Biochemist: The target is a bacterial acylphosphatase: MHDHFPAETQHIARRAWRVRGRVQGVGFRAFVQRHGRALGLVGWAQNLPDGSVEVVAEGAPETLALLRDYLQQGPRWAVVTAVEEIPPPADLGHARHDFVIR

The starting nanobody, numbered sequentially, is: QVQLQESGGGLVQAGGSLRLSCAASGFTFSRYVMGWYRQAPGKEREFVAWISFRGSTGYADSVKGRFTISRDNAKNTVYLQMNSLKPEDTAVYYCARIDIELGLLPAYWGQGTQVTVSS

The predicted pose of the binder on its target:
């Protein structure tokens, strides 16, 4: 617990992003899932038909900000050209207990 | 080899200030989240602050408002500015590289620097 990155916060937020660039077929969704789980976030990463990746995450505001920073970095073979915040969905459905790839 | 070397600790009166530095080498510093942890005598090591490679920060509640983490990617250095120090801040302070893929655990840290706050 004390060696862990802080997961505690007094408030829960939900945020979503569309990630553009060379981000499909390069392990991007798996990268997001690993980081989301490590940050204690729930949500998903999903390939969109236009070649972008949608990321939805819910959890502590500070860890959401850190996830966004990791989206800008991406995995080794990704080339991220934009991370655009978009309105989050009203409900996480099946993703409310885990961070999943859809 | 990842190397982290803390400096700047010392003895200070309550209410005083100190600035810790951590020189990093052996990895691409600008790609990693860095953090500060501390360990008081007889206690487990505890989180103090983190700073991302893009400048986002987070703090333990016990230090929020008094401590400021910062980094200089050109110098491969992370800093902890500690103001309004209290006796309960007495601890060995450790700089850490956080590899989030290892479950939010610091993967590497230095030898530490002692901070002693007298009443």
């Amino acid at each position: 617990m004390h060696d862990h990155f802080p997961a505690e916060t007094q408030h829960i937020a939900r945020r979503a992003w569309r990630v553009r660039g060379r981000v499909q077929g390069v392990g991007f969704r798996a990268f997001v899932q690993r980081h989301g789980r490590a940050l204690g976030l729930v949500g998903w990463a999903q390939n969109l038909p236009d070649g972008s990746v949608e990321v939805v995450a819910e959890g502590a505001p500070e860890t959401l900000a850190l996830l966004r920073d990791y989206l800008q970095q991406g995995p080794r073979w990704a080339v991220v050209t934009a991370v655009e915040e978009i309105p989050p969905p009203a409900d996480l459905g099946h993703a409310r207990h885990d961070f999943v790839i859809r | 080899q990842v190397q982290l070397q803390e400096s700047g600790g010392g003895l200070v009166q309550a209410g005083g200030s100190l600035r810790l530095s951590c020189a990093a080498s052996g990895f691409t510093f600008s790609r990693y989240v860095m953090g500060w942890y501390r360990q008081a005598p007889g206690k487990e090591r505890e989180f103090v602050a983190w700073i991302s490679f893009r400048g986002s920060t987070g703090y333990a509640d016990s230090v929020k408002g008094r401590f400021t983490i910062s980094r200089d990617n050109a110098k491969n250095t992370v800093y902890l500015q500690m103001n309004s120090l209290k006796p309960e801040d007495t601890a060995v302070y450790y700089c850490a590289r956080i590899d989030i893929e290892l479950g939010l655990l610091p993967a590497y840290w230095g030898q530490g620097t002692q901070v002693t706050v007298s009443s």

All structures and binding effects here are predicted, not measured.

Does Phe53→Tyr with Leu105→Tyr make a better binder?

Structural biologist: No, it is predicted to be far poorer. The binder's Phe53, in CDR2, rests against target Asp69, Tyr70 and Gln73, while Leu105 in CDR3 meets target Asp3. Both sites become more polar, but no reliable pose emerges to show which matters.

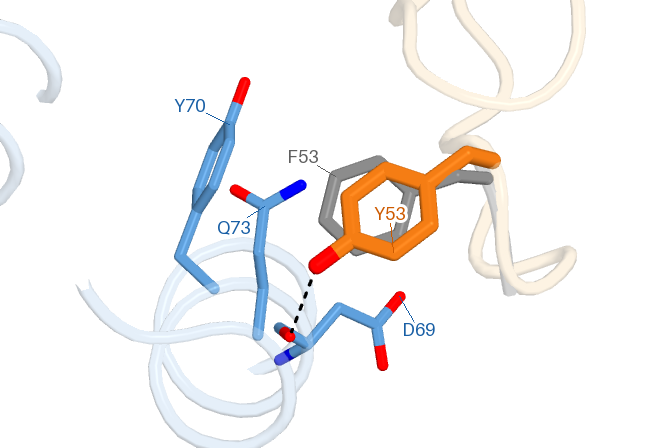
Phe53→Tyr, with the old side chain gray, the new one orange, and target Asp69, Tyr70 and Gln73 blue. Each close-up shows one of several predicted models, with close polar atoms joined by dashes; some don't hold up in repeat predictions, and the text doesn't count them.

Biochemist: Does Ile100→Trp reduce binding?

Structural biologist: Yes, predicted binding falls sharply. Ile100 in CDR3 nestles among the target's helical residues His35, Ala38, Leu39 and Tyr70. Tryptophan leaves the docking uncertain, probably because its indole is too large for that space.

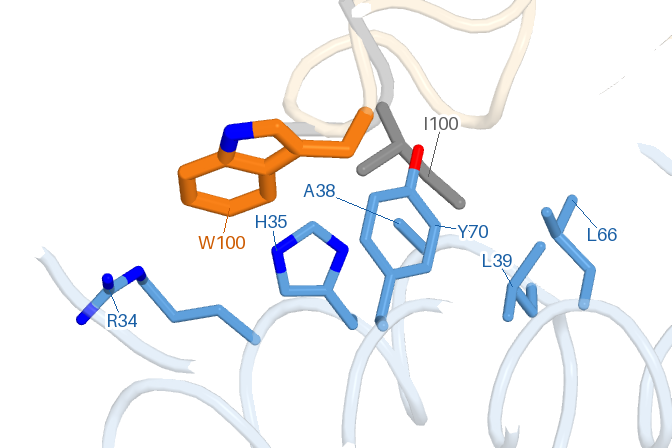
Ile100→Trp beside target His35, Ala38, Leu39 and Tyr70.

Biochemist: How would Arg31→His with Val33→Tyr change the interaction?

Structural biologist: It is expected to weaken greatly. In CDR1, Arg31 lies against target Gln73 and hydrogen-bonds to it through the backbone, while Val33 touches target Tyr70. A tyrosine at 33 might crowd the helix, but without a convincing pose either mutation could be responsible.

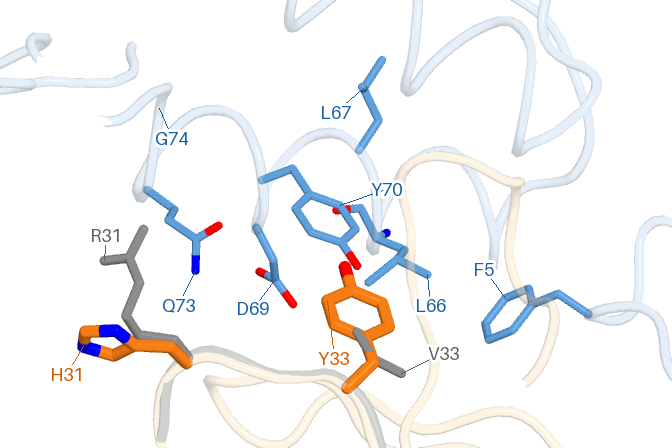
Arg31→His and Val33→Tyr laid onto the earlier pose, near target Leu66, Tyr70 and Gln73.

Biochemist: Is Phe53→Ile with Gly58→Arg beneficial, detrimental or neutral?

Structural biologist: Strongly detrimental in the prediction. Position 53 loses its aromatic ring, and CDR2's Gly58, which only grazes target Glu62, gains a long side chain. Arginine could in principle pair with that glutamate, but no dependable complex appears.

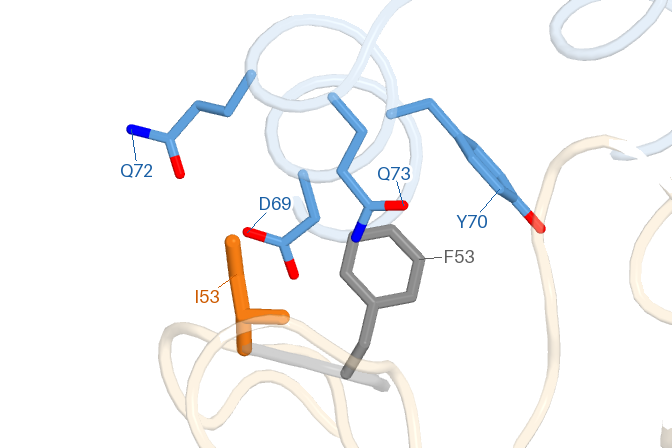
Phe53→Ile beside target Asp69, Tyr70, Gln72 and Gln73.

Biochemist: How does Phe53→Asn with Pro106→Leu look for binding?

Structural biologist: Poor; modelled binding deteriorates badly, with no clear placement. Small, polar asparagine probably cannot replace the ring's packing. Pro106 has no lasting target contact, though replacing it might loosen CDR3.

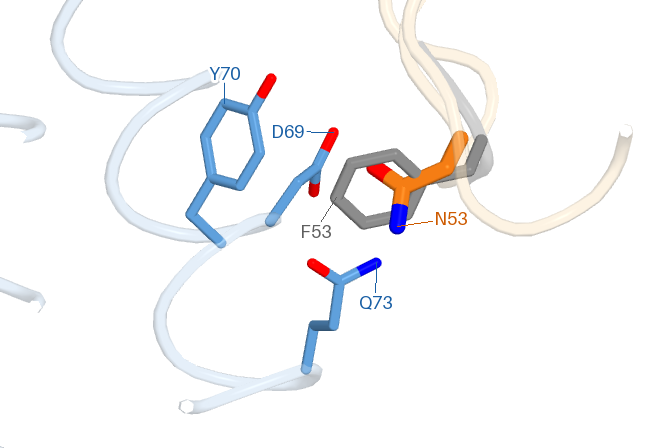
Phe53→Asn laid onto the earlier pose, beside target Asp69, Tyr70 and Gln73.

Biochemist: Is the Tyr59→Trp design better than the running best?

Structural biologist: No, they are predicted to be on par. Tyr59 in CDR2 brushes target Glu62, and tryptophan merely brushes Pro6 instead. Binder Val33 and Glu101 lose their packing against target Tyr70 and His35, respectively, at no evident cost. The starting design stays.

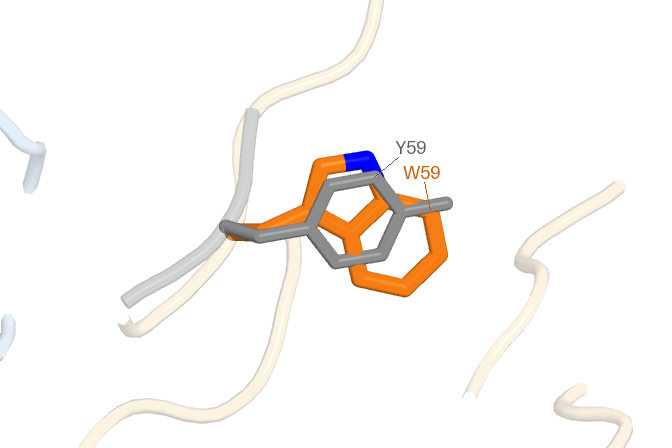
Tyr59→Trp, with no target residue close enough to draw.

Biochemist: Does Phe53→Leu alone reduce binding?

Structural biologist: Yes, computed binding drops steeply, and the pose becomes uncertain. Leucine is still hydrophobic, so the target's Asp69, Tyr70 and Gln73 patch seems to need a broad, flat ring as well.

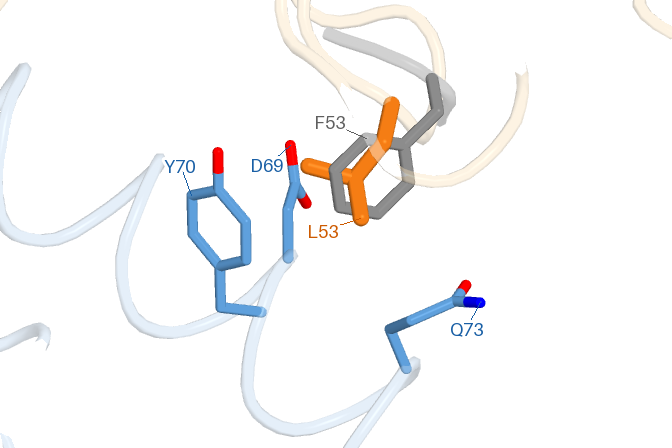
Phe53→Leu beside target Asp69, Tyr70 and Gln73.

Biochemist: How would pairing Arg31→Leu with Phe53→Leu change the interaction?

Structural biologist: The prediction is far weaker than for the running best. Both original residues touch target Gln73, and the mutant finds no settled position. Leu53 is damaging enough alone, so we learn only that Leu31 fails to rescue it.

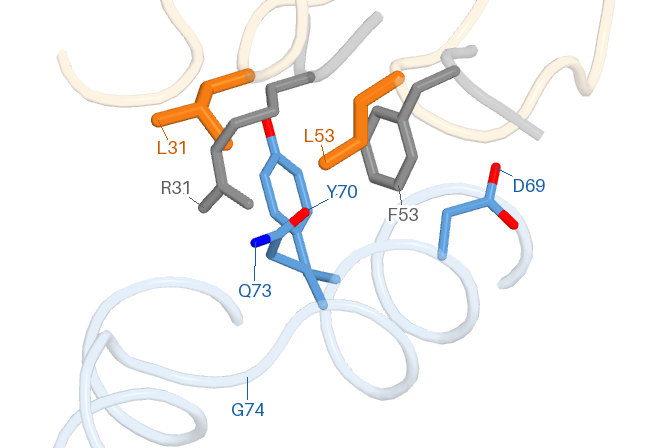
Arg31→Leu and Phe53→Leu near target Asp69, Tyr70 and Gln73.

Biochemist: Which label fits Trp50→Tyr with Tyr59→Arg: beneficial, detrimental or neutral?

Structural biologist: Detrimental, as modelled. Trp50 in CDR2 spans target Phe5, Glu62 and Leu66; the smaller tyrosine misses Glu62, and Arg59 makes no stable contact. Binder Arg54 also loses its salt bridge to Asp69, and Glu101 its packing on His35. Reduced coverage at 50 is a plausible cause, though not isolated.

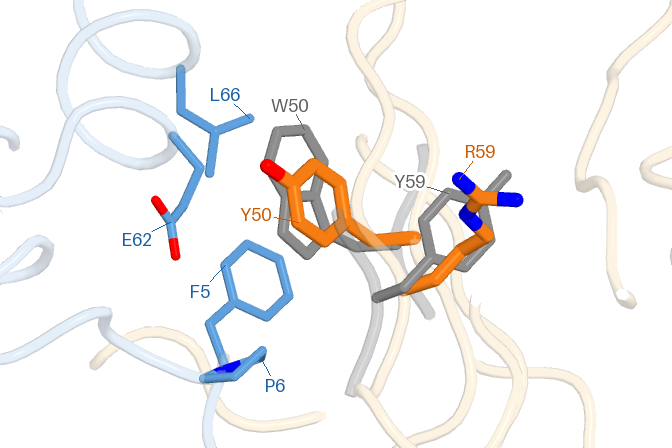
Trp50→Tyr and Tyr59→Arg with target Phe5, Pro6, Glu62 and Leu66.

Biochemist: How does Trp50→Leu with Ser56→Ala look?

Structural biologist: Very poor for predicted binding. CDR2 gives up both the wide indole and the serine hydroxyl suited to hydrogen bonding with target Asp69. Either loss could explain why no credible pose remains.

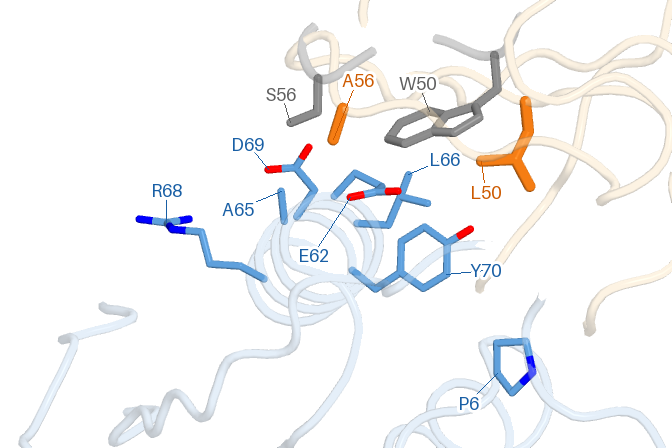
Trp50→Leu and Ser56→Ala near target Glu62, Ala65, Leu66 and Asp69.

Biochemist: Does Phe53→Trp with Arg54→Leu make a better binder?

Structural biologist: Yes, it is predicted to bind better and becomes the running best. Trp53 keeps the contacts with target Asp69, Tyr70 and Gln73, perhaps covering them more fully. Leu54 still lies against Asp69 and Gln72, although the salt bridge goes, as does binder Glu101's packing on His35. That bridge is evidently dispensable here, but neither mutation can take sole credit.

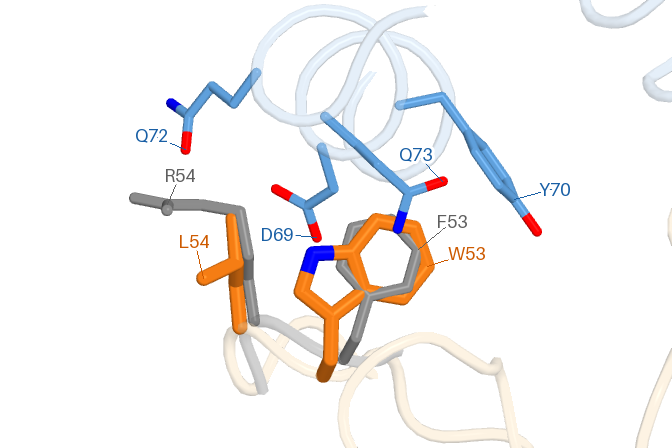
Phe53→Trp and Arg54→Leu beside target Asp69, Tyr70, Gln72 and Gln73.

Biochemist: Does Arg31→Tyr with Ser52→Ile reduce binding?

Structural biologist: Yes, a large loss is predicted, without a trustworthy pose. Ser52 in CDR2 hydrogen-bonds to target Asp69, and isoleucine would put nonpolar bulk beside that carboxylate. Changing Arg31, next to target Gln73, may contribute.

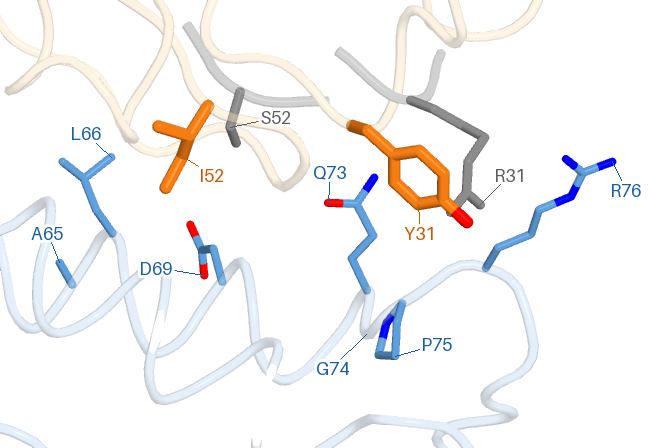
Arg31→Tyr and Ser52→Ile near target Leu66, Asp69 and Gln73.

Biochemist: What would Ser56→Gly with Thr57→Arg do to the interaction?

Structural biologist: It would greatly weaken the modelled interaction, leaving the placement unresolved. Glycine removes Ser56's hydroxyl, a partner for target Asp69, while neighbouring Thr57 only skims Glu62. Both designs lacking Ser56 fare badly, which suggests it matters, though each carries another mutation.

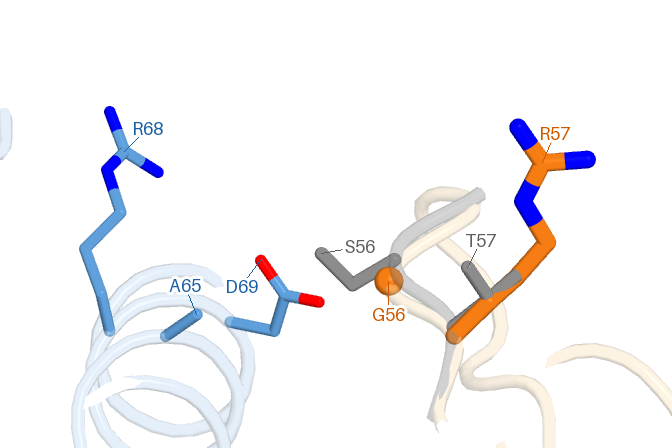
Ser56→Gly and Thr57→Arg near target Ala65, Arg68 and Asp69.

Biochemist: Would you call Gly58→Ala with Ala107→Ser beneficial, detrimental or neutral?

Structural biologist: Beneficial by prediction, and both are carried forward. Alanine's methyl turns a glancing contact with target Glu62 into packing. Position 107 in CDR3 has no persistent contact before or after, but binder Leu104 now reaches target Leu66, and Leu105 reaches His4. The gain could come from filling a small gap, shifting CDR3, or both.

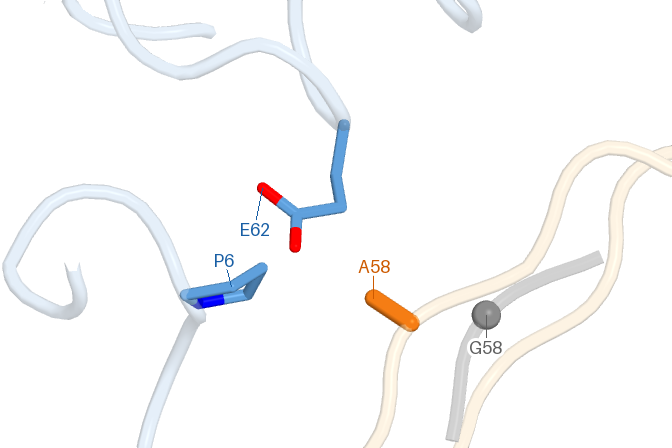
Gly58→Ala beside target Pro6 and Glu62.

Biochemist: How does Ile98→Leu look for binding?

Structural biologist: Promising: computed binding improves, making this the running best. Ile98 in CDR3 touches target Phe5 in the starting design, but by now neither it nor leucine holds a steady contact. The contacts don't explain this gain.

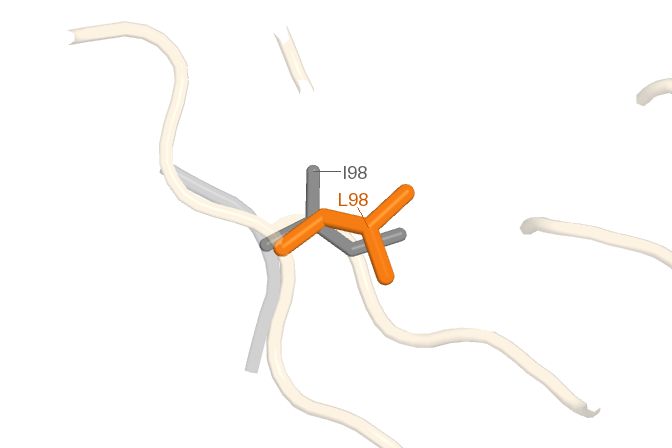
Ile98→Leu, with no target residue near enough to show.

Biochemist: Does Arg31→Lys with Leu104→Val beat the running best?

Structural biologist: No, it is predicted to be a poorer binder. Leu104 now packs against target His4, Phe5, Leu39 and Leu66, with a backbone hydrogen bond to His4. Valine only grazes the two leucines, probably because it is too short. Lys31 also scarcely reaches target Gln73, and binder Ser56 loses its packing on Ala65, so the blame may be shared.

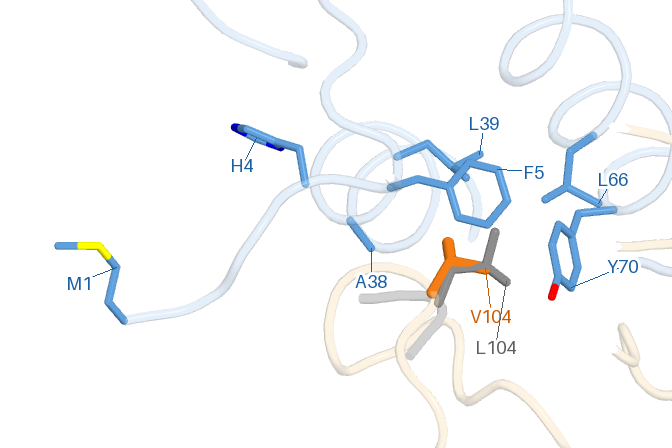
Leu104→Val among target His4, Phe5, Leu39 and Leu66.

Biochemist: Does Tyr59→Met reduce binding?

Structural biologist: No, predicted binding holds, and the running best stays. Tyrosine's faint touch on target Pro6 disappears with methionine. As with tryptophan, this suggests that position 59 contributes little.

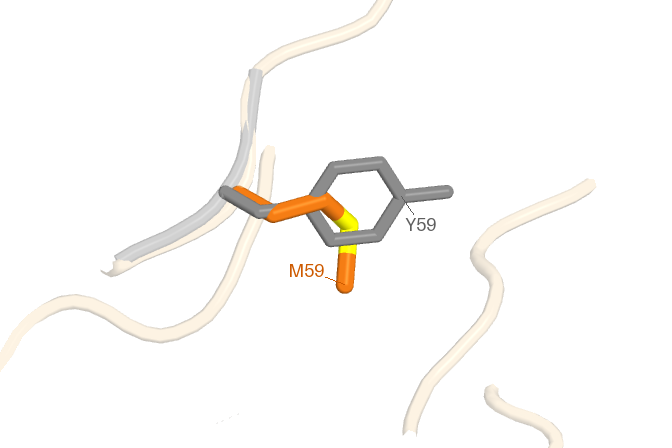
Tyr59→Met, with no target residue within drawing range.

Biochemist: Which design is best overall?

Structural biologist: The one carrying Phe53→Trp, Arg54→Leu, Gly58→Ala, Ile98→Leu and Ala107→Ser. It has a confidently modelled interface and is predicted to bind far better than the start: QVQLQESGGGLVQAGGSLRLSCAASGFTFSRYVMGWYRQAPGKEREFVAWISWLGSTAYADSVKGRFTISRDNAKNTVYLQMNSLKPEDTAVYYCARLDIELGLLPSYWGQGTQVTVSS

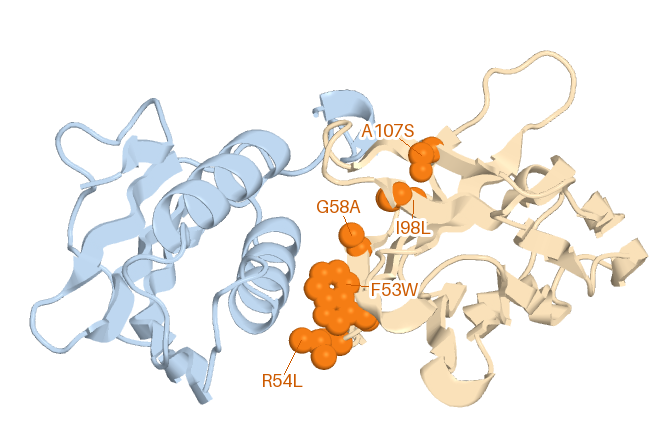
The final complex, with the target pale blue, the binder pale orange and the changed side chains as orange spheres.

Biochemist: What does this target want from a binder?

Structural biologist: The predictions favor hydrophobic packing against its helices, with small polar partners for Asp69. In the binder's CDR2, that means tryptophans at 50 and 53, serines at 52 and 56, and, in the combinations seen, leucine at 54 and alanine at 58. In CDR3, they favor Ile100 against target His35, Ala38, Leu39 and Tyr70, Leu104 reaching His4, Phe5 and Leu66, and Leu98 for reasons unclear. Binder Arg31 and Val33 are safest retained, while 59 tolerates some change.

They argue against leucine at 53 and tryptophan at 100. Less certainly, because those mutations come in pairs, they also argue against shrinking 50 or 104, or removing either serine that holds target Asp69.